# Side-chain chemistry in an antibody Fv against a helix-turn-helix regulator

The chemical problem at this site was its mixed charge. Acidic and basic side chains shared a mostly helical surface with a few nonpolar ones, and covering a charge costs energy unless a partner replaces the water it loses. The target was a helix-turn-helix transcriptional regulator from Nitrobacteraceae, and the binder was an antibody Fv.

Target sequence: MATDKIPSARMIRAARGLLNMDQAKLGELVGVARRTIIRLEADETEPTNPRRIEVVEAIRDKLQEEHGVRFVYADTTTGEGVVMKRGR

Starting Fv: VH: QVQLVQSGAEVKKPGSSVKVSCKASGGTFSSWTISWVRQAPGQGLEYLGYISPFLGTARYNQKFKGRVTITADKSTSTAYMELSSLRSEDTAVYYCARKDYKDYRKLDIAYWGQGTMVTVSS VL: DVVMTQSPLSLPVTLGQPASISCRSSQSLDDEDGASWLYWFQQRPGQSPRRLIYKASNRASGVPDRFSGSGSGTDFTLKISRVEAEDVGVYYCMQAYGFPATFGQGTKLEIK

Structure prediction before any mutation:
Amino acid sequence: MATDKIPSARMIRAARGLLNMDQAKLGELVGVARRTIIRLEADETEPTNPRRIEVVEAIRDKLQEEHGVRFVYADTTTGEGVVMKRGR
Amino acid sequence: QVQLVQSGAEVKKPGSSVKVSCKASGGTFSSWTISWVRQAPGQGLEYLGYISPFLGTARYNQKFKGRVTITADKSTSTAYMELSSLRSEDTAVYYCARKDYKDYRKLDIAYWGQGTMVTVSS
Amino acid sequence: DVVMTQSPLSLPVTLGQPASISCRSSQSLDDEDGASWLYWFQQRPGQSPRRLIYKASNRASGVPDRFSGSGSGTDFTLKISRVEAEDVGVYYCMQAYGFPATFGQGTKLEIK
């Protein structure tokens, strides 16, 4: 299910944990240096820089479409999280 | 190998609309962005907008204010650009273009379709 | 919109000689990581554009090494070290820094 929401820093870290993926590899997947991933994963505040937002969107899209990830956003009953598609 | 193949040339009357298709082959369509750019005869290049096929979201150059609609069909790996209320100054070659799948920028352009000539005349 | 200005607009060159095309933007194209979001495309007569250079200085796959890009901020240059007959066409710079993407006017390269 497509959404405009972007994952938080901790959701990205969790996704990498589920995939056993390091920050350098994640950067490679979306065309940024490892240091860019380090910075965005360390910053718990919601990004306002348009290009940083675009990097996070690319991470969301790449991991969901090609790596079996589903980001689950908080609602009134559930906090945020990350799951793998069934059988993955 | 990425290839973008566009629909054939069109001749249209003023006031009508045209819909140009862009079929992608090679690579994963749903993970990448398609841009549309036009070139009037003897003129330079003009950016119309893009679509991100995974989310189905599109963004349009304000110059075209509601005359341009960009859509995509994942099942056929095809993007579409429709331009309405055609005028003679809309006569141009219309290109689709695709970003590098490794790049995060939606405005990146790496590969171009062959172009579709649209002629608007009475 | 970011305005992109190319010079010269017409560039007659003798075969085997170098060529240089300038592109200026109305604002910096540099991001916070030092990348410059400036592209060069070549359009041979009767063909669609072809990417030559991305992010100011990176040569695209399959582009001969006689093509090079340089610059940052608002000033960028495309150089051809030795012009060949196949290089005839129009060259465009494009910024991908801010929406909408915008192009220079084009530089028509001709063999004199």

All structures and binding outcomes here were computed from modelled interfaces, and none was measured. H: and L: mark the binder's heavy and light chains, each numbered sequentially, while residues without a prefix belong to the target.

## 1. H:p.Lys102Gly

The first step removed the side chain of H:Lys102 in CDR-H3, whose backbone hydrogen-bonded to that of Gly31. The change was predicted to be strongly deleterious relative to the starting design. No reliable pose emerged. Glycine can make the same backbone bond, so the cost may have come from a more flexible loop.

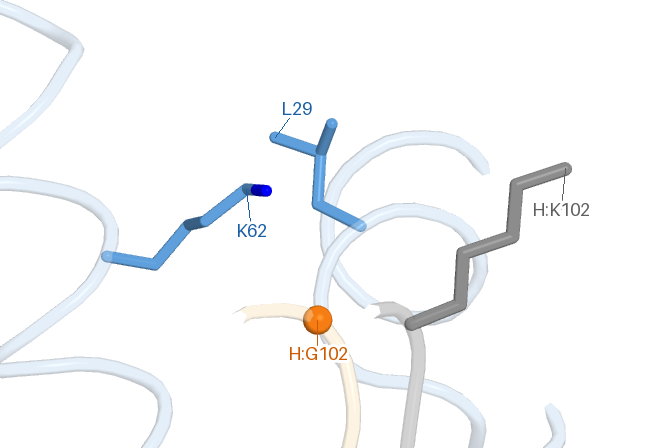
H:p.Lys102Gly, with the old side chain in gray, the new residue in orange and target Leu29 and Lys62 in blue. The close-ups each come from a single predicted structure, whose polar contacts are dashed; the description keeps to bonds found in a majority of the models.

## 2. L:p.Asp31Tyr

In CDR-L1, tyrosine replaced L:Asp31, which grazed Arg51. This variant came out far behind in the prediction, and its placement was uncertain. A small acid probably suited the neighboring arginine better than a bulky, uncharged ring did.

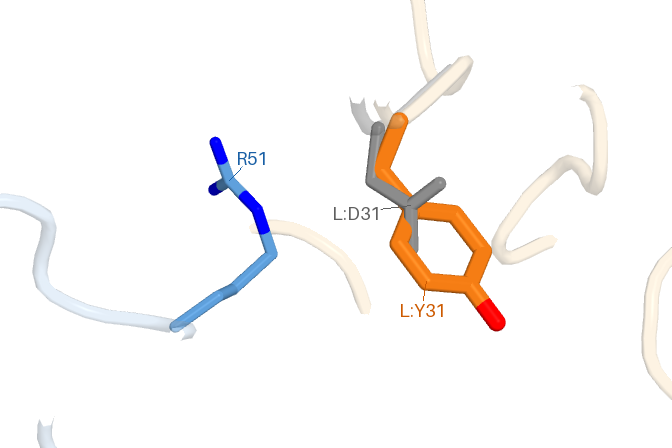
L:p.Asp31Tyr overlaid on the earlier pose, beside Arg51.

## 3. L:p.Asp33Arg

This change reversed the charge of L:Asp33, which had a salt bridge to Arg39, a hydrogen bond to Thr36 and a backbone hydrogen bond to Arg35. The predicted effect was strongly negative. No trustworthy structure resulted, but repulsion from the target's arginines was a likely cause.

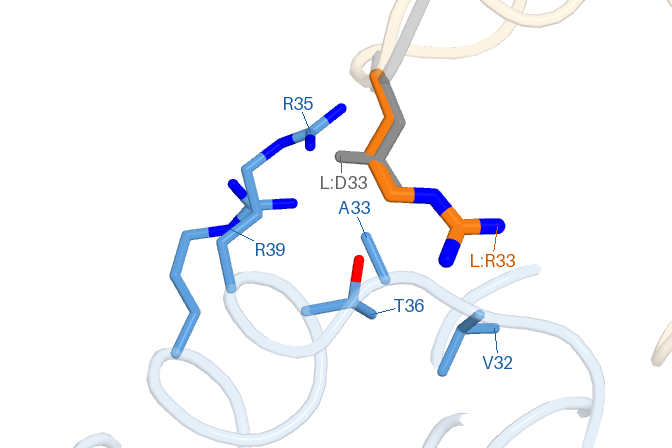
L:p.Asp33Arg overlaid on the earlier pose, with Arg35, Thr36 and Arg39.

## 4. H:p.Phe54Trp

H:Phe54 in CDR-H2 rested against Asp61 and Glu65, and this step enlarged it to tryptophan. In the prediction, the variant came out behind the running best. Its contacts could not be assigned, though the larger ring may have fitted poorly against the helix.

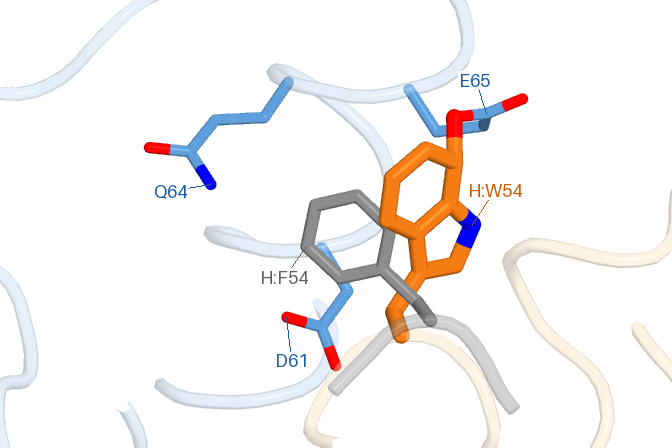
H:p.Phe54Trp near Asp61, Gln64 and Glu65.

## 5. H:p.Phe54Asp

Aspartate then took the place of the same ring over Asp61 and Glu65. It too was predicted to be deleterious, with no dependable pose. It presumably gave up packing while bringing a negative charge toward acidic neighbors.

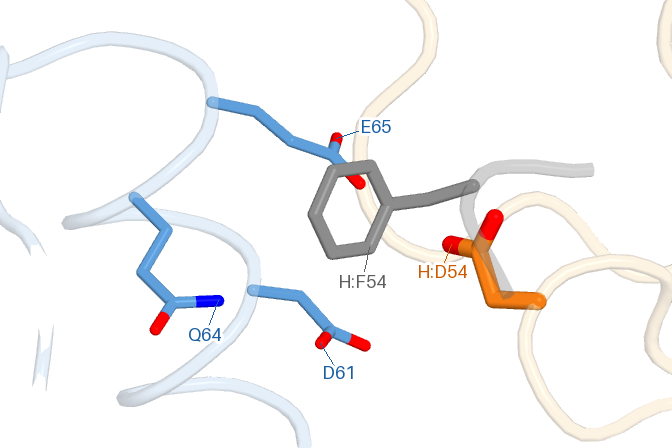
H:p.Phe54Asp with Asp61, Gln64 and Glu65.

## 6. H:p.Thr28Tyr/H:p.Tyr104Leu

H:Thr28 in CDR-H1 only brushed Glu66. H:Tyr104 in CDR-H3 lay against Val32, Glu54 and Val55 and shared a backbone hydrogen bond with Val30. Changing both had a large negative predicted effect and left the binding geometry unresolved. Leucine may have covered the valines less well than a flat ring, but the blame could not be assigned to either change.

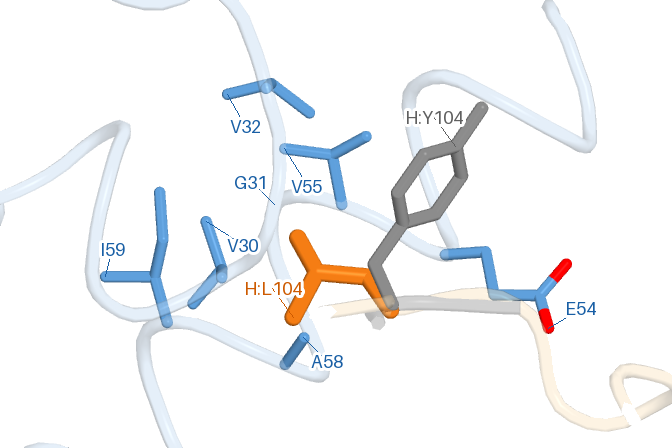
H:p.Tyr104Leu overlaid on the earlier pose, among Val30, Val32, Glu54 and Val55.

## 7. H:p.Leu55Arg/H:p.Tyr101Asp

H:Leu55 made glancing contact with Ala2, Thr3 and Arg60, while H:Tyr101 hydrogen-bonded to Lys62 through its backbone. The double change was predicted to be beneficial and became the running best.

H:Arg55 formed a salt bridge with Asp4, despite lying near the like charge of Arg60, and H:Asp101 kept the backbone bond. The hydrogen bond to Glu66 passed from H:Ser31 to H:Thr28. Better charge matching was a plausible reason, although neither change was tested alone.

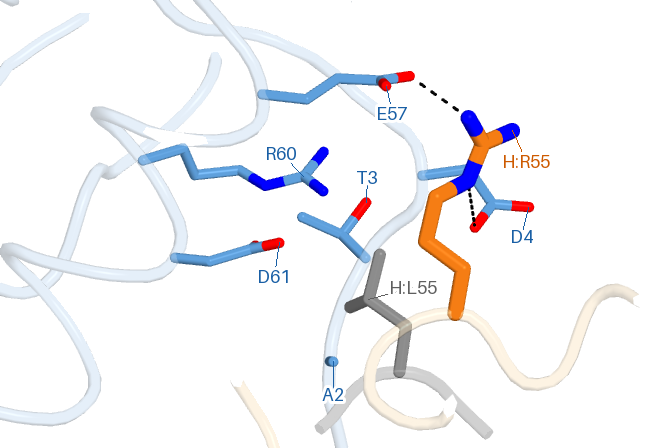
H:p.Leu55Arg with Ala2, Thr3, Asp4, Arg60 and Asp61.

## 8. H:p.Arg105Gly/L:p.Tyr97Asp

H:Arg105 leaned on Arg51 and Glu54 and formed a salt bridge with the latter. L:Tyr97 in CDR-L3 both packed against Arg51 and hydrogen-bonded to it. With glycine and aspartate in their places, the design came out far behind in the prediction. No pose was credible, and an acid offered to Arg51 apparently could not make up for the side chains removed.

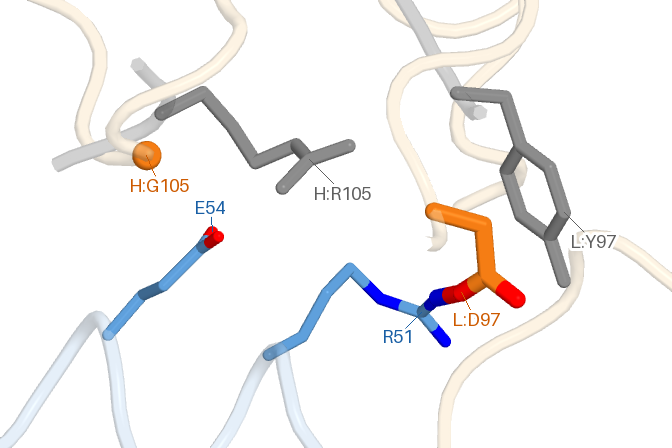
H:p.Arg105Gly/L:p.Tyr97Asp beside Arg51 and Glu54.

## 9. H:p.Arg105Gly/L:p.Tyr97Leu

The same partners of Arg51 and Glu54 were changed, this time with leucine at L:97. The predicted effect was again strongly negative, and the complex was poorly defined. The shared loss of H:Arg105 could have explained both results, but so could the shared loss of the tyrosine.

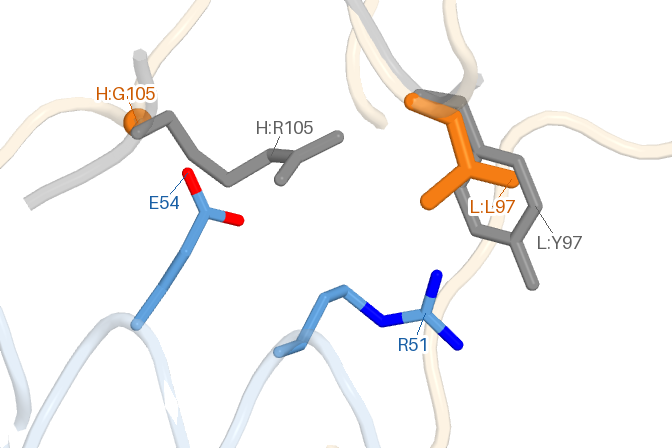
H:p.Arg105Gly/L:p.Tyr97Leu overlaid on the earlier pose, with Arg51 and Glu54.

## 10. H:p.Asp103Ser

Serine replaced H:Asp103, which had only marginal contact with Val30. The variant came out ahead in the prediction, and the change was carried forward.

Serine touched Val30 just as lightly. Elsewhere, H:Tyr104 took over packing against Arg51 from H:Arg105, and H:Ser31 regained its hydrogen bond to Glu66. Removing the charge may have let the loop settle differently, since the serine's own contacts did not explain the gain.

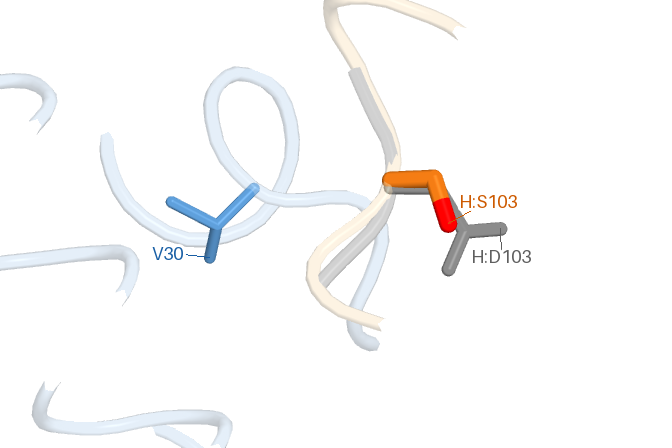
H:p.Asp103Ser next to Val30.

## 11. L:p.Asp33Gly

In the running best, L:Asp33 hydrogen-bonded to Thr36 and formed salt bridges with Arg39 and Arg52. Trimming it to glycine was predicted to be deleterious. Only a faint contact with Arg35 remained, and L:Asp31 stopped packing against Arg51 as H:Arg105 resumed doing so. Together with step 3, this suggested that the carboxylate itself mattered.

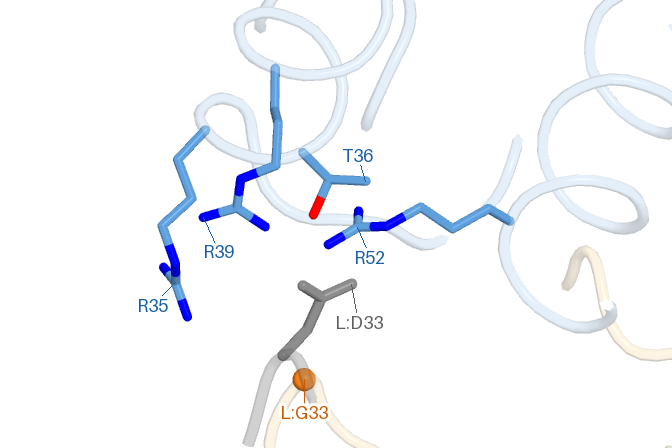
L:p.Asp33Gly with Arg35, Thr36, Arg39 and Arg52.

## 12. H:p.Tyr104Lys

Lysine replaced H:Tyr104, which now covered Val32, Arg51, Glu54 and Val55 and retained its backbone bond to Val30. A large negative effect was predicted, without a reliable arrangement of the complex. A flexible, charged chain was probably a poor substitute for a ring lying on valines.

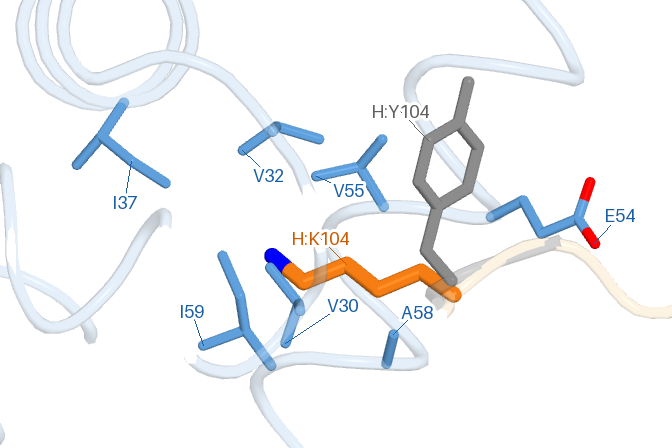
H:p.Tyr104Lys overlaid on the earlier pose, among Val30, Val32, Glu54 and Val55.

## 13. H:p.Arg55Gln/H:p.Asp101Tyr

By now H:Arg55 lay against Arg60 and formed a salt bridge with Asp61, while H:Asp101 held its backbone bond to Lys62. Introducing glutamine and restoring tyrosine put the design behind in the prediction.

H:Gln55 merely skimmed Met1, Glu57, Arg60 and Asp61. H:Tyr101 kept the backbone bond and added packing and a hydrogen bond with Glu66, but H:Ser31 lost its bond there and H:Tyr104 came off Arg51. Weaker charge matching may have outweighed the new contacts, though the two positions again could not be separated.

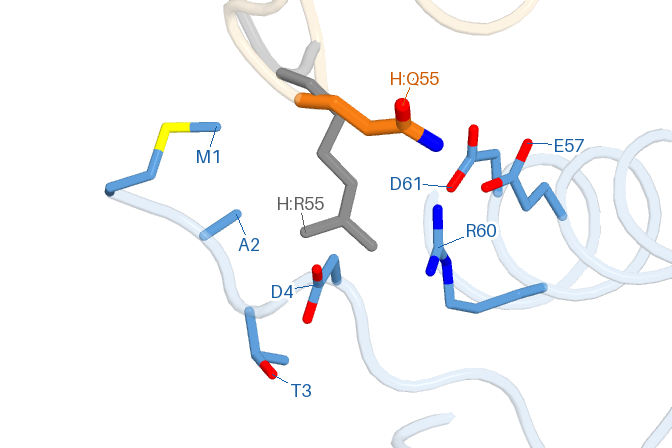
H:p.Arg55Gln with Met1, Asp4, Glu57, Arg60 and Asp61.

## 14. H:p.Lys102Gly

The change from step 1 was repeated on the running best, where H:Lys102 lightly contacted Glu28, Leu29, Val30 and Gly31. Its predicted effect was negative, though less severe than before. Glycine made a backbone bond with Gly31, while H:Tyr104 lost its packing against Arg51. That backbone bond was evidently not enough, and lysine may have contributed loop stiffness or a positive charge near Glu28.

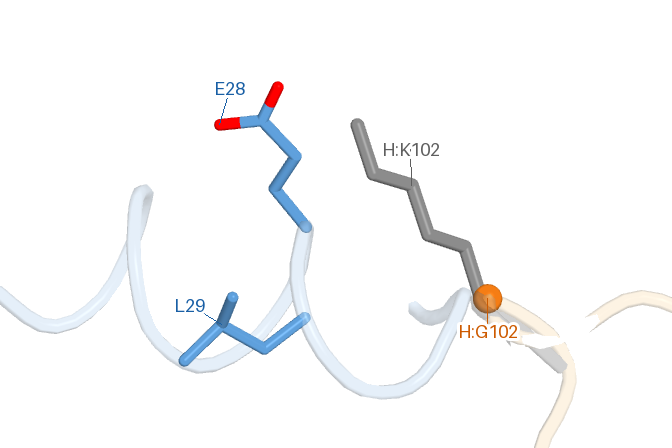
H:p.Lys102Gly beside Glu28 and Leu29.

## 15. H:p.Tyr104His

This step put histidine where H:Tyr104 spanned Val32, Arg51, Glu54 and Val55. The variant came out behind in the prediction. Histidine kept the backbone bond to Val30, added a hydrogen bond to that same backbone and still covered Val32 and Val55. Packing against Arg51 and Glu54 disappeared, however, as did that of L:Asp31 against Arg51. A smaller ring seemed to do part of tyrosine's job, which would explain a milder penalty than lysine's.

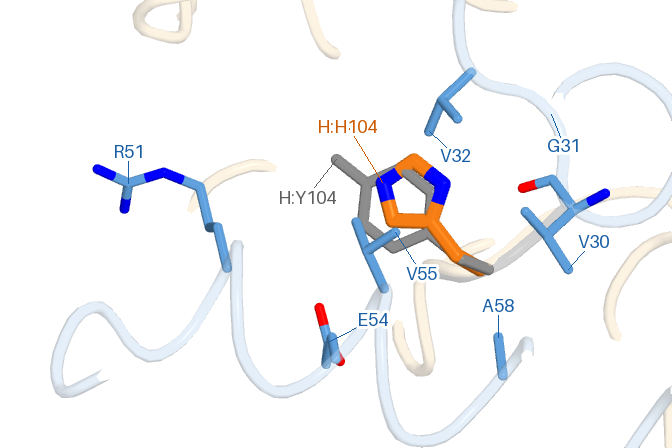
H:p.Tyr104His with Val30, Val32, Arg51, Glu54 and Val55.

## 16. H:p.Leu107Trp

Tryptophan replaced H:Leu107, a CDR-H3 residue with no consistent target contact. The predicted effect was positive, making this the running best.

The new ring only grazed Glu54. Meanwhile, H:Tyr104 gained a hydrogen bond to Arg51, H:Arg55 packed against Asp61, and H:Lys106 lost its backbone bond to Glu54. The benefit was probably indirect, perhaps because the larger side chain braced the loop.

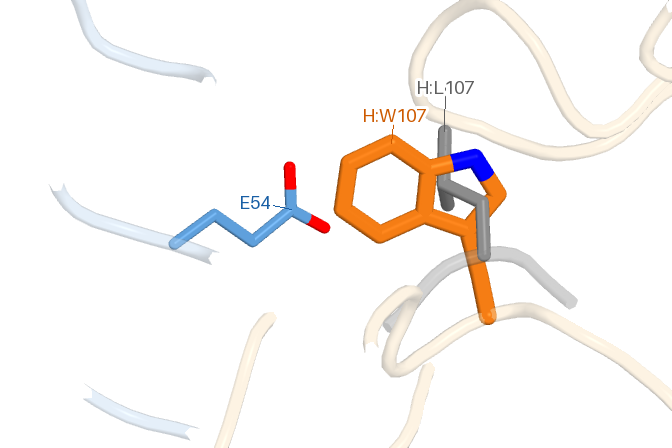
H:p.Leu107Trp near Glu54.

## 17. L:p.Glu32Asp

L:Glu32, which lay against Arg51 and formed a salt bridge with it, was shortened to aspartate. The change was predicted to be neutral and was not kept. Aspartate lost those contacts and just reached Asn49, while a salt bridge appeared between H:Lys74 and Glu65. Either that compensated, or the neighboring light-chain acids may have sufficed for Arg51.

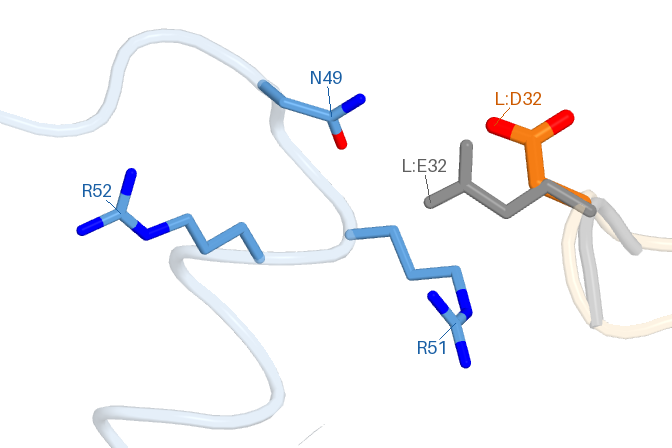
L:p.Glu32Asp with Asn49, Arg51 and Arg52.

## 18. H:p.Phe54Lys

Lysine replaced H:Phe54, still seated on Asp61 and Glu65. The variant came out about level in the prediction, so the running best stood. Lysine packed against Glu65 and formed a salt bridge with it. H:Arg55 shifted its packing from Asp61 to Asp4 and lost its bond to the Thr3 backbone, and L:Asp31 no longer packed against Arg51. The new ion pair plausibly offset these losses.

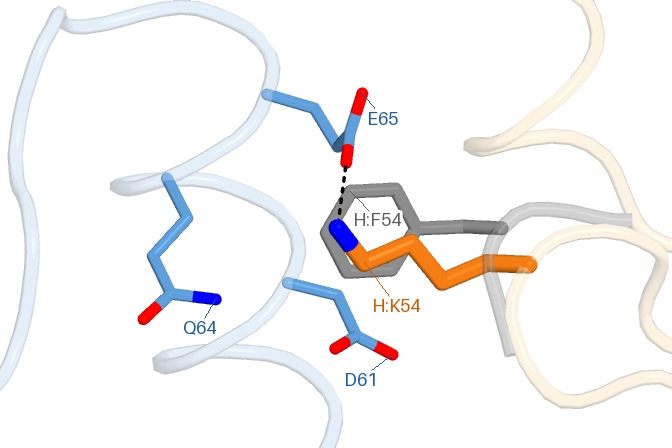
H:p.Phe54Lys beside Asp61, Gln64 and Glu65.

## What the predictions favored

The best design overall came from step 16 and carried H:p.Leu55Arg/H:p.Tyr101Asp/H:p.Asp103Ser/H:p.Leu107Trp. It came out far ahead of the start in the prediction, with a confidently modelled interface.

Final Fv: VH: QVQLVQSGAEVKKPGSSVKVSCKASGGTFSSWTISWVRQAPGQGLEYLGYISPFRGTARYNQKFKGRVTITADKSTSTAYMELSSLRSEDTAVYYCARKDDKSYRKWDIAYWGQGTMVTVSS VL: DVVMTQSPLSLPVTLGQPASISCRSSQSLDDEDGASWLYWFQQRPGQSPRRLIYKASNRASGVPDRFSGSGSGTDFTLKISRVEAEDVGVYYCMQAYGFPATFGQGTKLEIK

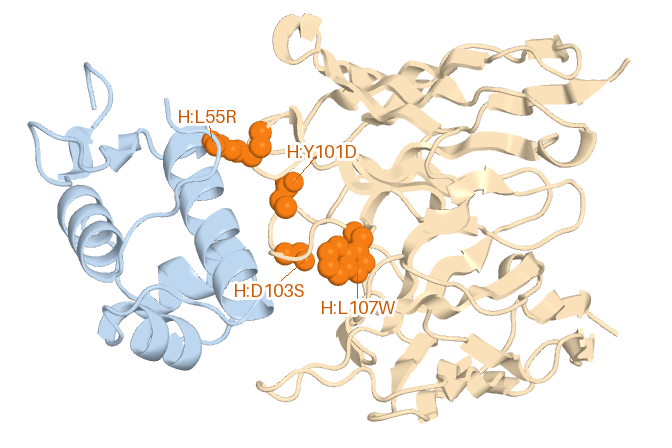
The final complex, with the target in pale blue, the binder in pale orange and side chains differing from the start as orange spheres.

At the nonpolar patch, the predictions favored tyrosine at H:104, with its backbone bonded to Val30 and its ring reaching across Val32 and Val55 to Arg51 and Glu54. Around it, they favored matching charges locally. H:Lys102, H:Arg105 and H:Lys106 paired with Glu28, Glu54 and Glu57, respectively. The acids at L:31 to L:33 gathered around Arg51, with L:Asp33 also engaging Thr36 and Arg39, and L:32 tolerated either acid.

Facing Asp61 and Glu65, phenylalanine and lysine served about equally at H:54. H:Arg55, which reached Asp61 and the target's N-terminal backbone, was favored together with H:Asp101. Serine at H:103 and tryptophan at H:107 were preferred despite scant contact with the target.

The predictions argued against glycine at H:102, lysine or histidine at H:104, tryptophan or aspartate at H:54, losing the acid at L:31 or L:33, and giving up H:Arg105 and L:Tyr97 together.